# Designing a nanobody against a carrier domain-containing protein

Target, a carrier domain-containing protein from Pseudomonadota: MQYIAERILLFSEKKCSIRKEVRIRIGVPYPVQQDKVEFSVDRYTSGCRVEIEGIDECGFDLYGMDSLQAVNLASNIEPLIERLSGDYDFFWLSGEPYFDEEDEVD

Starting nanobody (VHH): QVQLVESGGGLVQAGGSLRLSCAASGSSISDYDMGWYRQAPGKQRELVAVIQINGFKLYADSVEGRSTISSDNAKNTVYLQLSSLKPEDTAVYYCNAKNPFAPPRRTERDYWGQGTQVTVSS

Computed backbone of the complex, before any changes:
Amino acid sequence: MQYIAERILLFSEKKCSIRKEVRIRIGVPYPVQQDKVEFSVDRYTSGCRVEIEGIDECGFDLYGMDSLQAVNLASNIEPLIERLSGDYDFFWLSGEPYFDEEDEVD
Amino acid sequence: QVQLVESGGGLVQAGGSLRLSCAASGSSISDYDMGWYRQAPGKQRELVAVIQINGFKLYADSVEGRSTISSDNAKNTVYLQLSSLKPEDTAVYYCNAKNPFAPPRRTERDYWGQGTQVTVSS
């Protein structure tokens, strides 16, 4: 996949001290073709893919009214990381926790 | 581990309106793409509307302009407002919660409700 942005973090499984790299990548935005989707598409409707490498390979597309909105929505990776934090701990490359401890309790 | 319960279906005359509700438990709806699908007798299940985890709303051509999907996180509930109803809208309507990411090698986990019948008479 061609991508326009990337964030590299460390992650570990719960109760595990081994940290590995995870890469979150934002794809090049693309026009949505009506024959490729079940929802109504207008002239500028655009998709943008988010991919994760390192934990298990996974990804999904986010859609917006145009390419700018699609990229903006896809680049907001905080909900994605917060969702994954149920199974993993995340850290900056410096080693500091990605979330403050108070935020993770919640 | 999401349980979904639909309500609000029923019999309505053409041109009328209905509001369907999907009450979720076990997890917050904010963690999923929440959607409404429908299946008429003898047809495949088809998309009606989705609200993505980012808030962006997607509608099938068949209901665009006549439907609104919305959510209330405090009540952990997703709604589908249908208006200008037509006999071809007659179907069982299902609520769906979809994991917005899945590895290519893992089964994607979707949660479905039991469905609520909508019948539109002429």

The site spans target loops (Glu38 to Ser40, Asp56, Met65), strands (Cys58, Phe60, Tyr63, Gly64) and helices (Gln69, Leu73, Leu80, Arg83). The binder meets it through its three complementarity-determining regions (CDRs) and its framework. Each chain is numbered sequentially, with no antibody numbering scheme, and all mutations are in the binder.

Nothing here is measured in a laboratory: every structure and outcome is computed.

## Candidate 1: p.Phe101Leu

Consider p.Phe101Leu in CDR3. Relative to the starting design, predicted affinity rises. Leucine rests against the same target residues as phenylalanine: Phe60, Leu80 and Arg83. A smaller, more flexible hydrophobe may fit this largely nonpolar patch better. The mutation is kept.

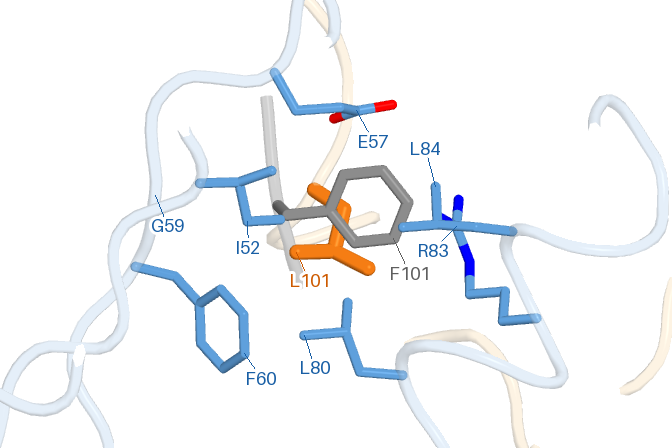
The p.Phe101Leu mutation near target Phe60, Leu80 and Arg83, with the old side chain gray, the new one orange and target residues blue. Throughout, dashed lines are the polar contacts of just the one model drawn; a bond that most other predictions lack is treated as absent in the text.

## Candidate 2: p.Phe56Met/p.Leu101Tyr

With p.Phe56Met/p.Leu101Tyr, predicted binding is down against the best design so far. The CDR2 phenylalanine had covered target Tyr63, Gly64, Met65, Gln69 and Leu73, while tyrosine brings a bulky, polar-tipped ring to the leucine's patch. The complex cannot be modelled reliably, and either mutation could be responsible.

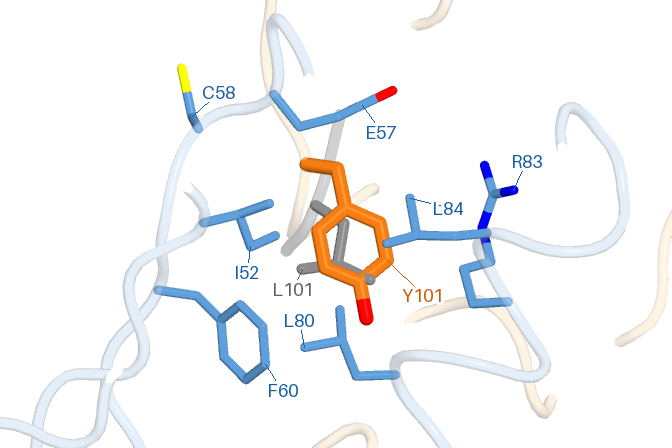
The p.Leu101Tyr mutation beside target Phe60, Leu80 and Arg83.

## Candidate 3: p.Tyr59Trp/p.Leu101Val

On introducing p.Tyr59Trp/p.Leu101Val, the modelled interaction is undermined. Binder Tyr59, in CDR2, had formed a backbone hydrogen bond with target Ser40. Valine may be too short to span target Phe60, Leu80 and Arg83, but the binding geometry is uncertain and the two effects cannot be separated.

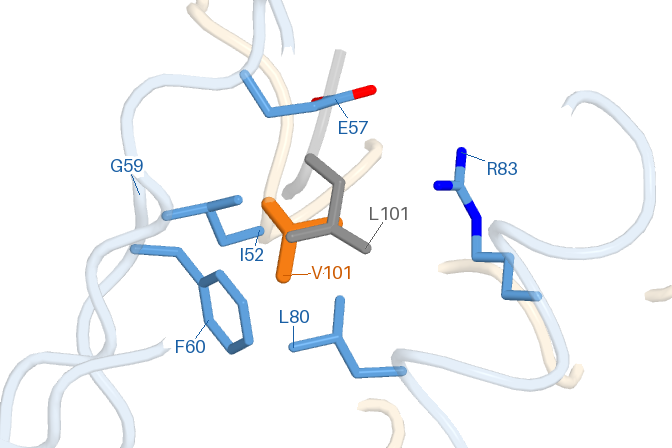
The p.Leu101Val mutation, laid onto the earlier design's pose, near target Phe60, Leu80 and Arg83.

## Candidate 4: p.Pro100Leu

Consider p.Pro100Leu in CDR3. Predicted affinity rises above that of the best design so far. Both residues lie against target Phe60. Leucine may cover the ring better or relieve proline's constraint on the backbone, though the contacts do not say which. It is carried forward.

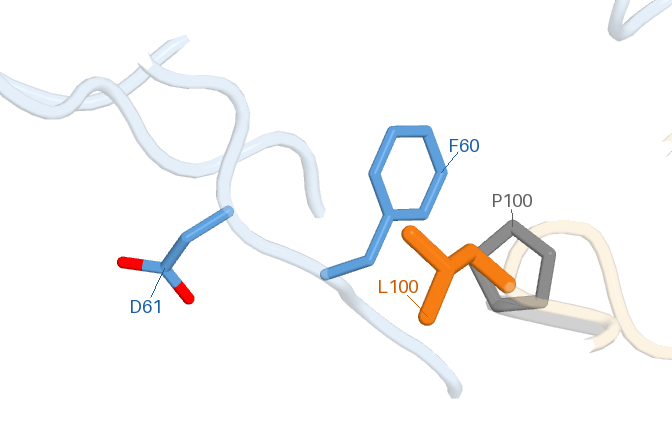
The p.Pro100Leu mutation beside target Phe60 and Asp61.

## Candidate 5: p.Asn99Asp/p.Pro103Gln

With p.Asn99Asp/p.Pro103Gln in CDR3, predicted binding is up. At binder position 99, a hydrogen bond to target Arg83 becomes a salt bridge, pairing opposite charges. Binder Gln103 settles against target Asp56, which the proline only grazed. Either could supply the gain, and both are kept.

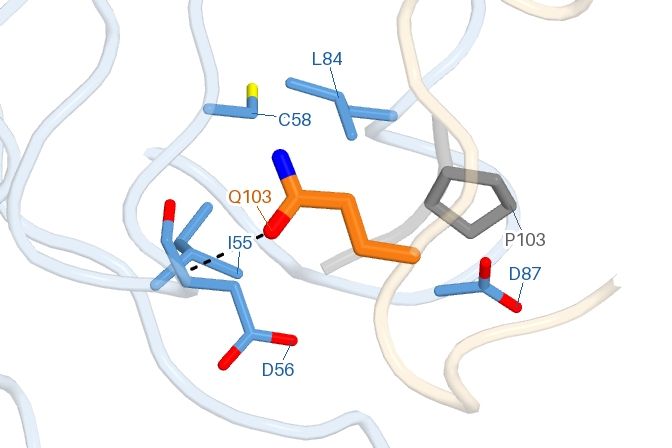
The p.Pro103Gln mutation near target Asp56, Cys58 and Leu84.

## Candidate 6: p.Phe56Asp/p.Pro104Arg

Under p.Phe56Asp/p.Pro104Arg, the computed interaction is severely undermined, and no dependable pose emerges. Binder Pro104, in CDR3, had no stable contact, whereas Phe56 lay across target Tyr63, Gly64, Met65 and Gln69. Placing a small, charged group on that uncharged surface is plausibly costly, although the arginine may contribute.

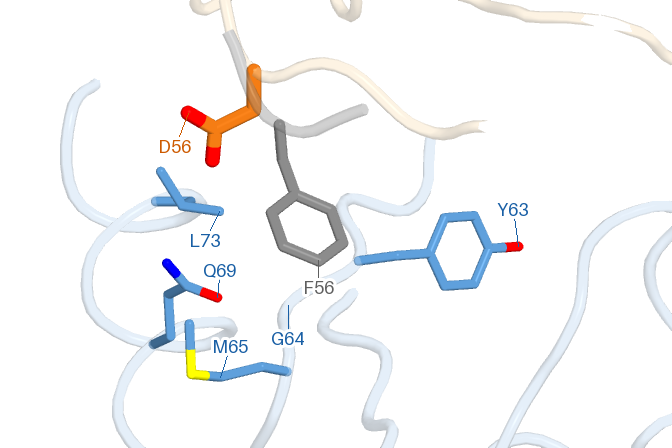
The p.Phe56Asp mutation near target Tyr63, Gly64, Met65 and Gln69.

## Candidate 7: p.Phe56Arg/p.Pro104Arg

Consider p.Phe56Arg/p.Pro104Arg. Predicted affinity falls far below that of the best design so far. Binder Arg56 touches target Met65 and Leu73 but gives up Tyr63, Gly64 and Gln69, while binder Arg104 reaches target Asp56. Neither charge appears to replace the ring, though both charged candidates also carry Arg104.

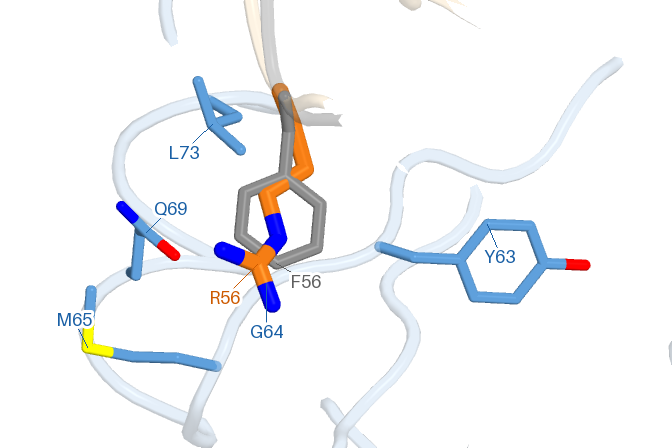
The p.Phe56Arg mutation near target Tyr63, Met65 and Leu73.

## Candidate 8: p.Phe56Met

With p.Phe56Met alone, predicted binding is down. Methionine keeps target Gly64 and Met65 but loses Tyr63 and Gln69, and binder Leu47 loses a backbone hydrogen bond to target Glu38. Hydrophobicity alone therefore seems insufficient here, and the broad, flat ring probably matters. This mutation could also account for the loss in candidate 2.

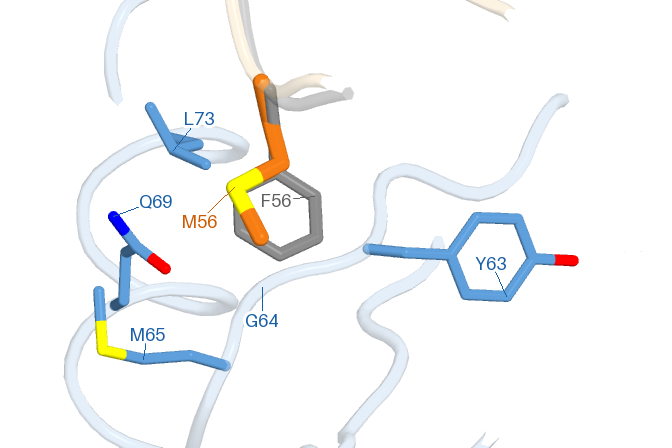
The p.Phe56Met mutation near target Tyr63, Gly64, Met65 and Gln69.

## Candidate 9: p.Asp31Trp/p.Pro104Tyr

After p.Asp31Trp/p.Pro104Tyr, the modelled interaction is essentially undisturbed. In CDR1, tryptophan preserves the packing and backbone hydrogen bond with target Arg83. Binder Tyr104 newly contacts target Ile52, Ile55, Asp56 and Cys58, and hydrogen-bonds with Ile52, Cys58 and Tyr88. Binder Arg105 gains target Leu84 and Asp87 but approaches the like-charged Arg83, which may offset these gains. Neither mutation is kept.

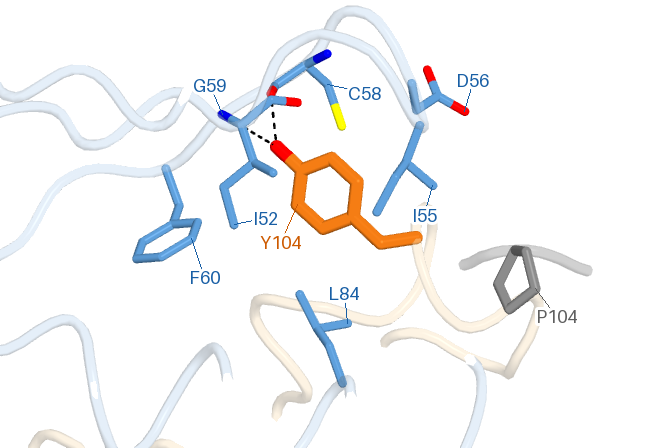
The p.Pro104Tyr mutation among target Ile52, Ile55, Asp56 and Cys58.

## Candidate 10: p.Thr107Gly

Consider p.Thr107Gly in CDR3. Predicted affinity is neither appreciably raised nor lowered. Neither residue makes lasting contact with the target, so the side chain appears dispensable. Threonine stays.

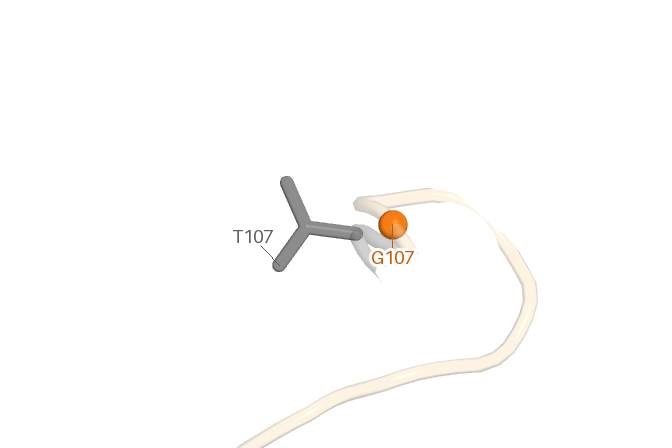
The p.Thr107Gly mutation, with no target residue close enough to draw.

## Candidate 11: p.Phe56His/p.Asp99Ser

With p.Phe56His/p.Asp99Ser, predicted binding is sharply down, and the binder cannot be placed with confidence. Histidine offers a smaller, more polar ring to the surface around target Tyr63, and serine cannot form the salt bridge to target Arg83. Either change, or both, may explain the drop.

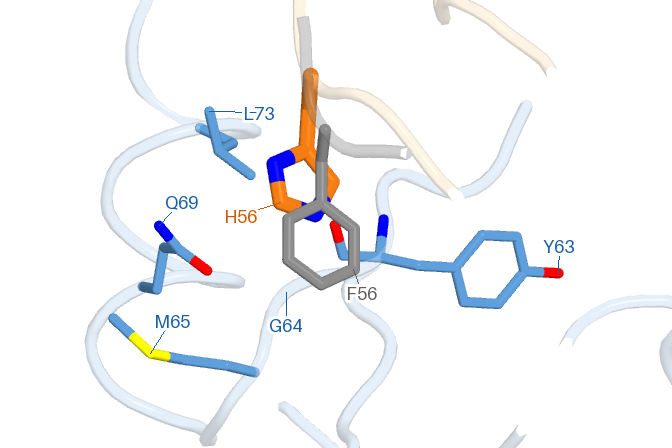
The p.Phe56His mutation near target Tyr63, Gly64, Met65 and Gln69.

## Candidate 12: p.Gln103Tyr

On introducing p.Gln103Tyr, the computed interaction holds about steady. Tyrosine retains target Asp56 and adds Cys58 and Leu84, but binder Arg106 moves close to target Arg83. Charge repulsion may again cancel the extra packing. Glutamine stays.

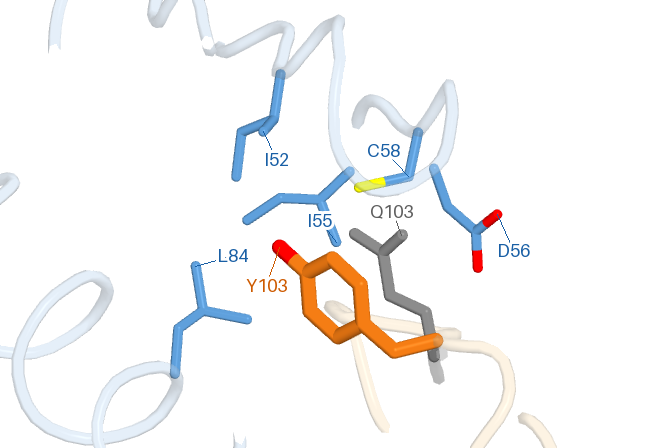
The p.Gln103Tyr mutation beside target Asp56, Cys58 and Leu84.

## Candidate 13: p.Leu58Ile/p.Arg109Leu

Consider p.Leu58Ile/p.Arg109Leu. Relative to the best design so far, predicted affinity is lowered. In CDR2, isoleucine keeps target Phe39 but loses Tyr63. Nearby, binder Leu47 loses target Phe39 and its hydrogen bond to Glu38, and binder Phe56 loses target Gln69. Binder Arg109, in CDR3, had merely brushed target Gly59, so isoleucine's different branching is the likelier, though unproven, cause.

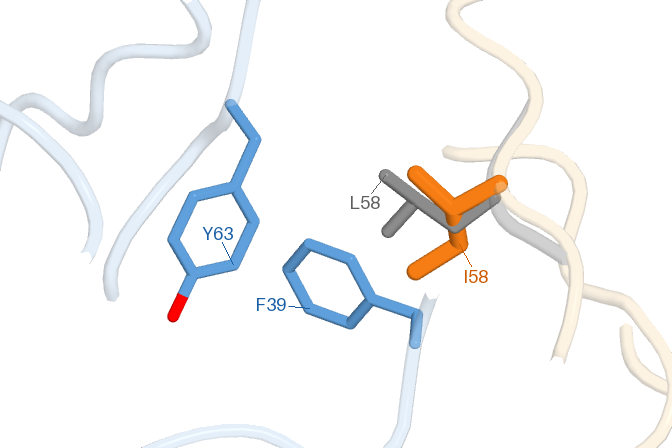
The p.Leu58Ile mutation beside target Phe39 and Tyr63.

## Candidate 14: p.Ile29Val/p.Asn54Gly

With p.Ile29Val/p.Asn54Gly, predicted binding is up. Binder position 29, in CDR1, has no steady target contact before or after. In CDR2, glycine scarcely reaches target Leu73, against which asparagine packed, and binder Leu47 loses its hydrogen bond to target Glu38. The contacts do not explain the gain, although glycine might ease the loop's conformation. Both mutations are carried forward.

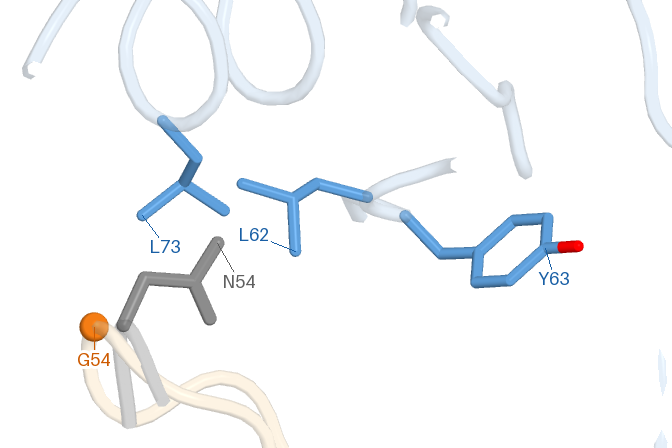
The p.Asn54Gly mutation near target Leu62, Tyr63 and Leu73.

## Candidate 15: p.Gly54Ile/p.Tyr59Asn

Under p.Gly54Ile/p.Tyr59Asn, the modelled interaction is severely undermined. Isoleucine restores packing against target Leu73, and asparagine preserves the backbone hydrogen bond to target Ser40. These contacts give no clear reason for the loss, but a branched side chain at binder position 54 may strain the loop.

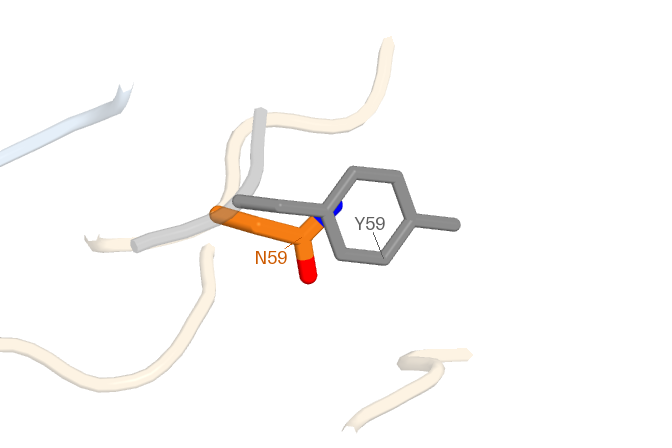
The p.Tyr59Asn mutation, with no target residue near enough to show.

## Candidate 16: p.Gly54Asp/p.Leu100Phe

Consider p.Gly54Asp/p.Leu100Phe. Predicted affinity falls steeply. Aspartate puts a charge against the nonpolar target Leu73. Phenylalanine still meets target Phe60, but binder Gln103 loses target Asp56, hinting at a shift in CDR3. Neither mutation can be singled out.

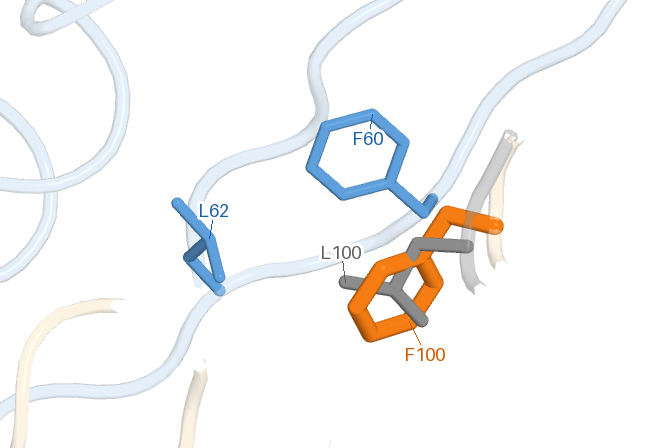
The p.Leu100Phe mutation beside target Phe60 and Leu62.

## Candidate 17: p.Tyr59Glu

With p.Tyr59Glu, predicted binding is about level with the best design so far, and tyrosine stays. The hydrogen bond to target Ser40 persists, as it joins backbone to backbone. This tolerance suggests that positions 101 and 54 drive the losses in candidates 3 and 15, although tryptophan and asparagine at 59 are not tested alone.

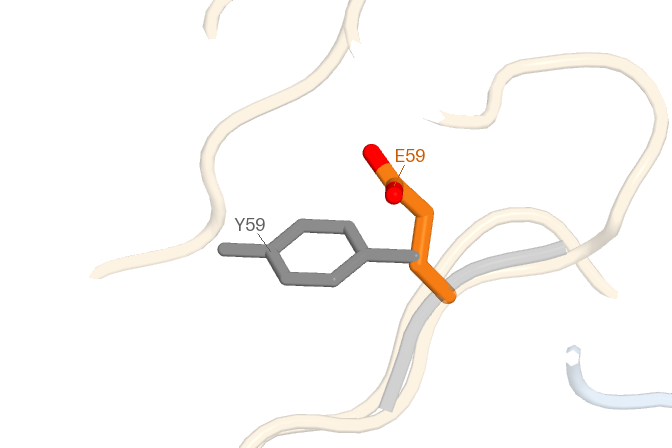
The p.Tyr59Glu mutation, with no target residue within drawing range.

## What the target asks of a binder

The best design overall is candidate 14, which carries p.Ile29Val/p.Asn54Gly/p.Asn99Asp/p.Pro100Leu/p.Phe101Leu/p.Pro103Gln. It is predicted to bind far better than the starting nanobody, with a confidently modelled interface.

Final sequence: QVQLVESGGGLVQAGGSLRLSCAASGSSVSDYDMGWYRQAPGKQRELVAVIQIGGFKLYADSVEGRSTISSDNAKNTVYLQLSSLKPEDTAVYYCNAKDLLAQPRRTERDYWGQGTQVTVSS

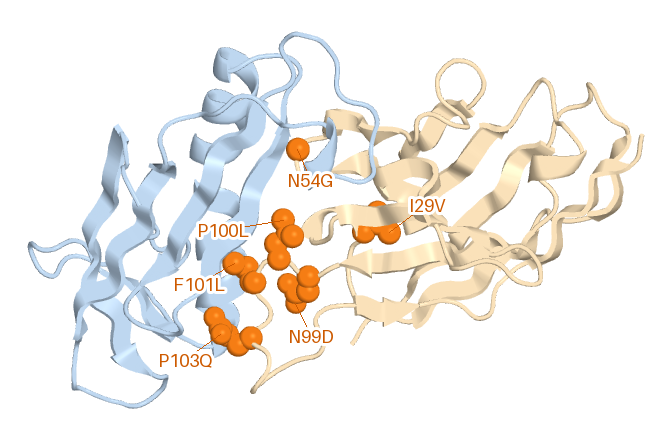
The whole final complex, with the target pale blue, the binder pale orange and side chains that differ from the start as orange spheres.

In CDR2, the predictions favor a nonpolar aromatic ring at binder position 56, spread over target Tyr63, Gly64, Met65 and Gln69, and leucine at 58 against target Phe39 and Tyr63. Glycine is preferred at 54, though the evidence comes only from paired mutations. Binder Gln52, Asp61 and Glu64, never varied, supply hydrogen bonds to target Tyr63 or Ser40.

In CDR3, they favor leucine at 100 against target Phe60 and leucine at 101 against target Leu80, Arg83 and Leu84. Aspartate at 99, bridging to target Arg83, is favored jointly with glutamine at 103 beside target Asp56. Binder positions 59 and 107 appear more tolerant.

The predictions argue against replacing binder Phe56 and, less directly, against bulk or charge at 54 and isoleucine at 58. Extra aromatic contacts at 103 or 104 bring no predicted gain in these candidates, where a binder arginine also approaches target Arg83.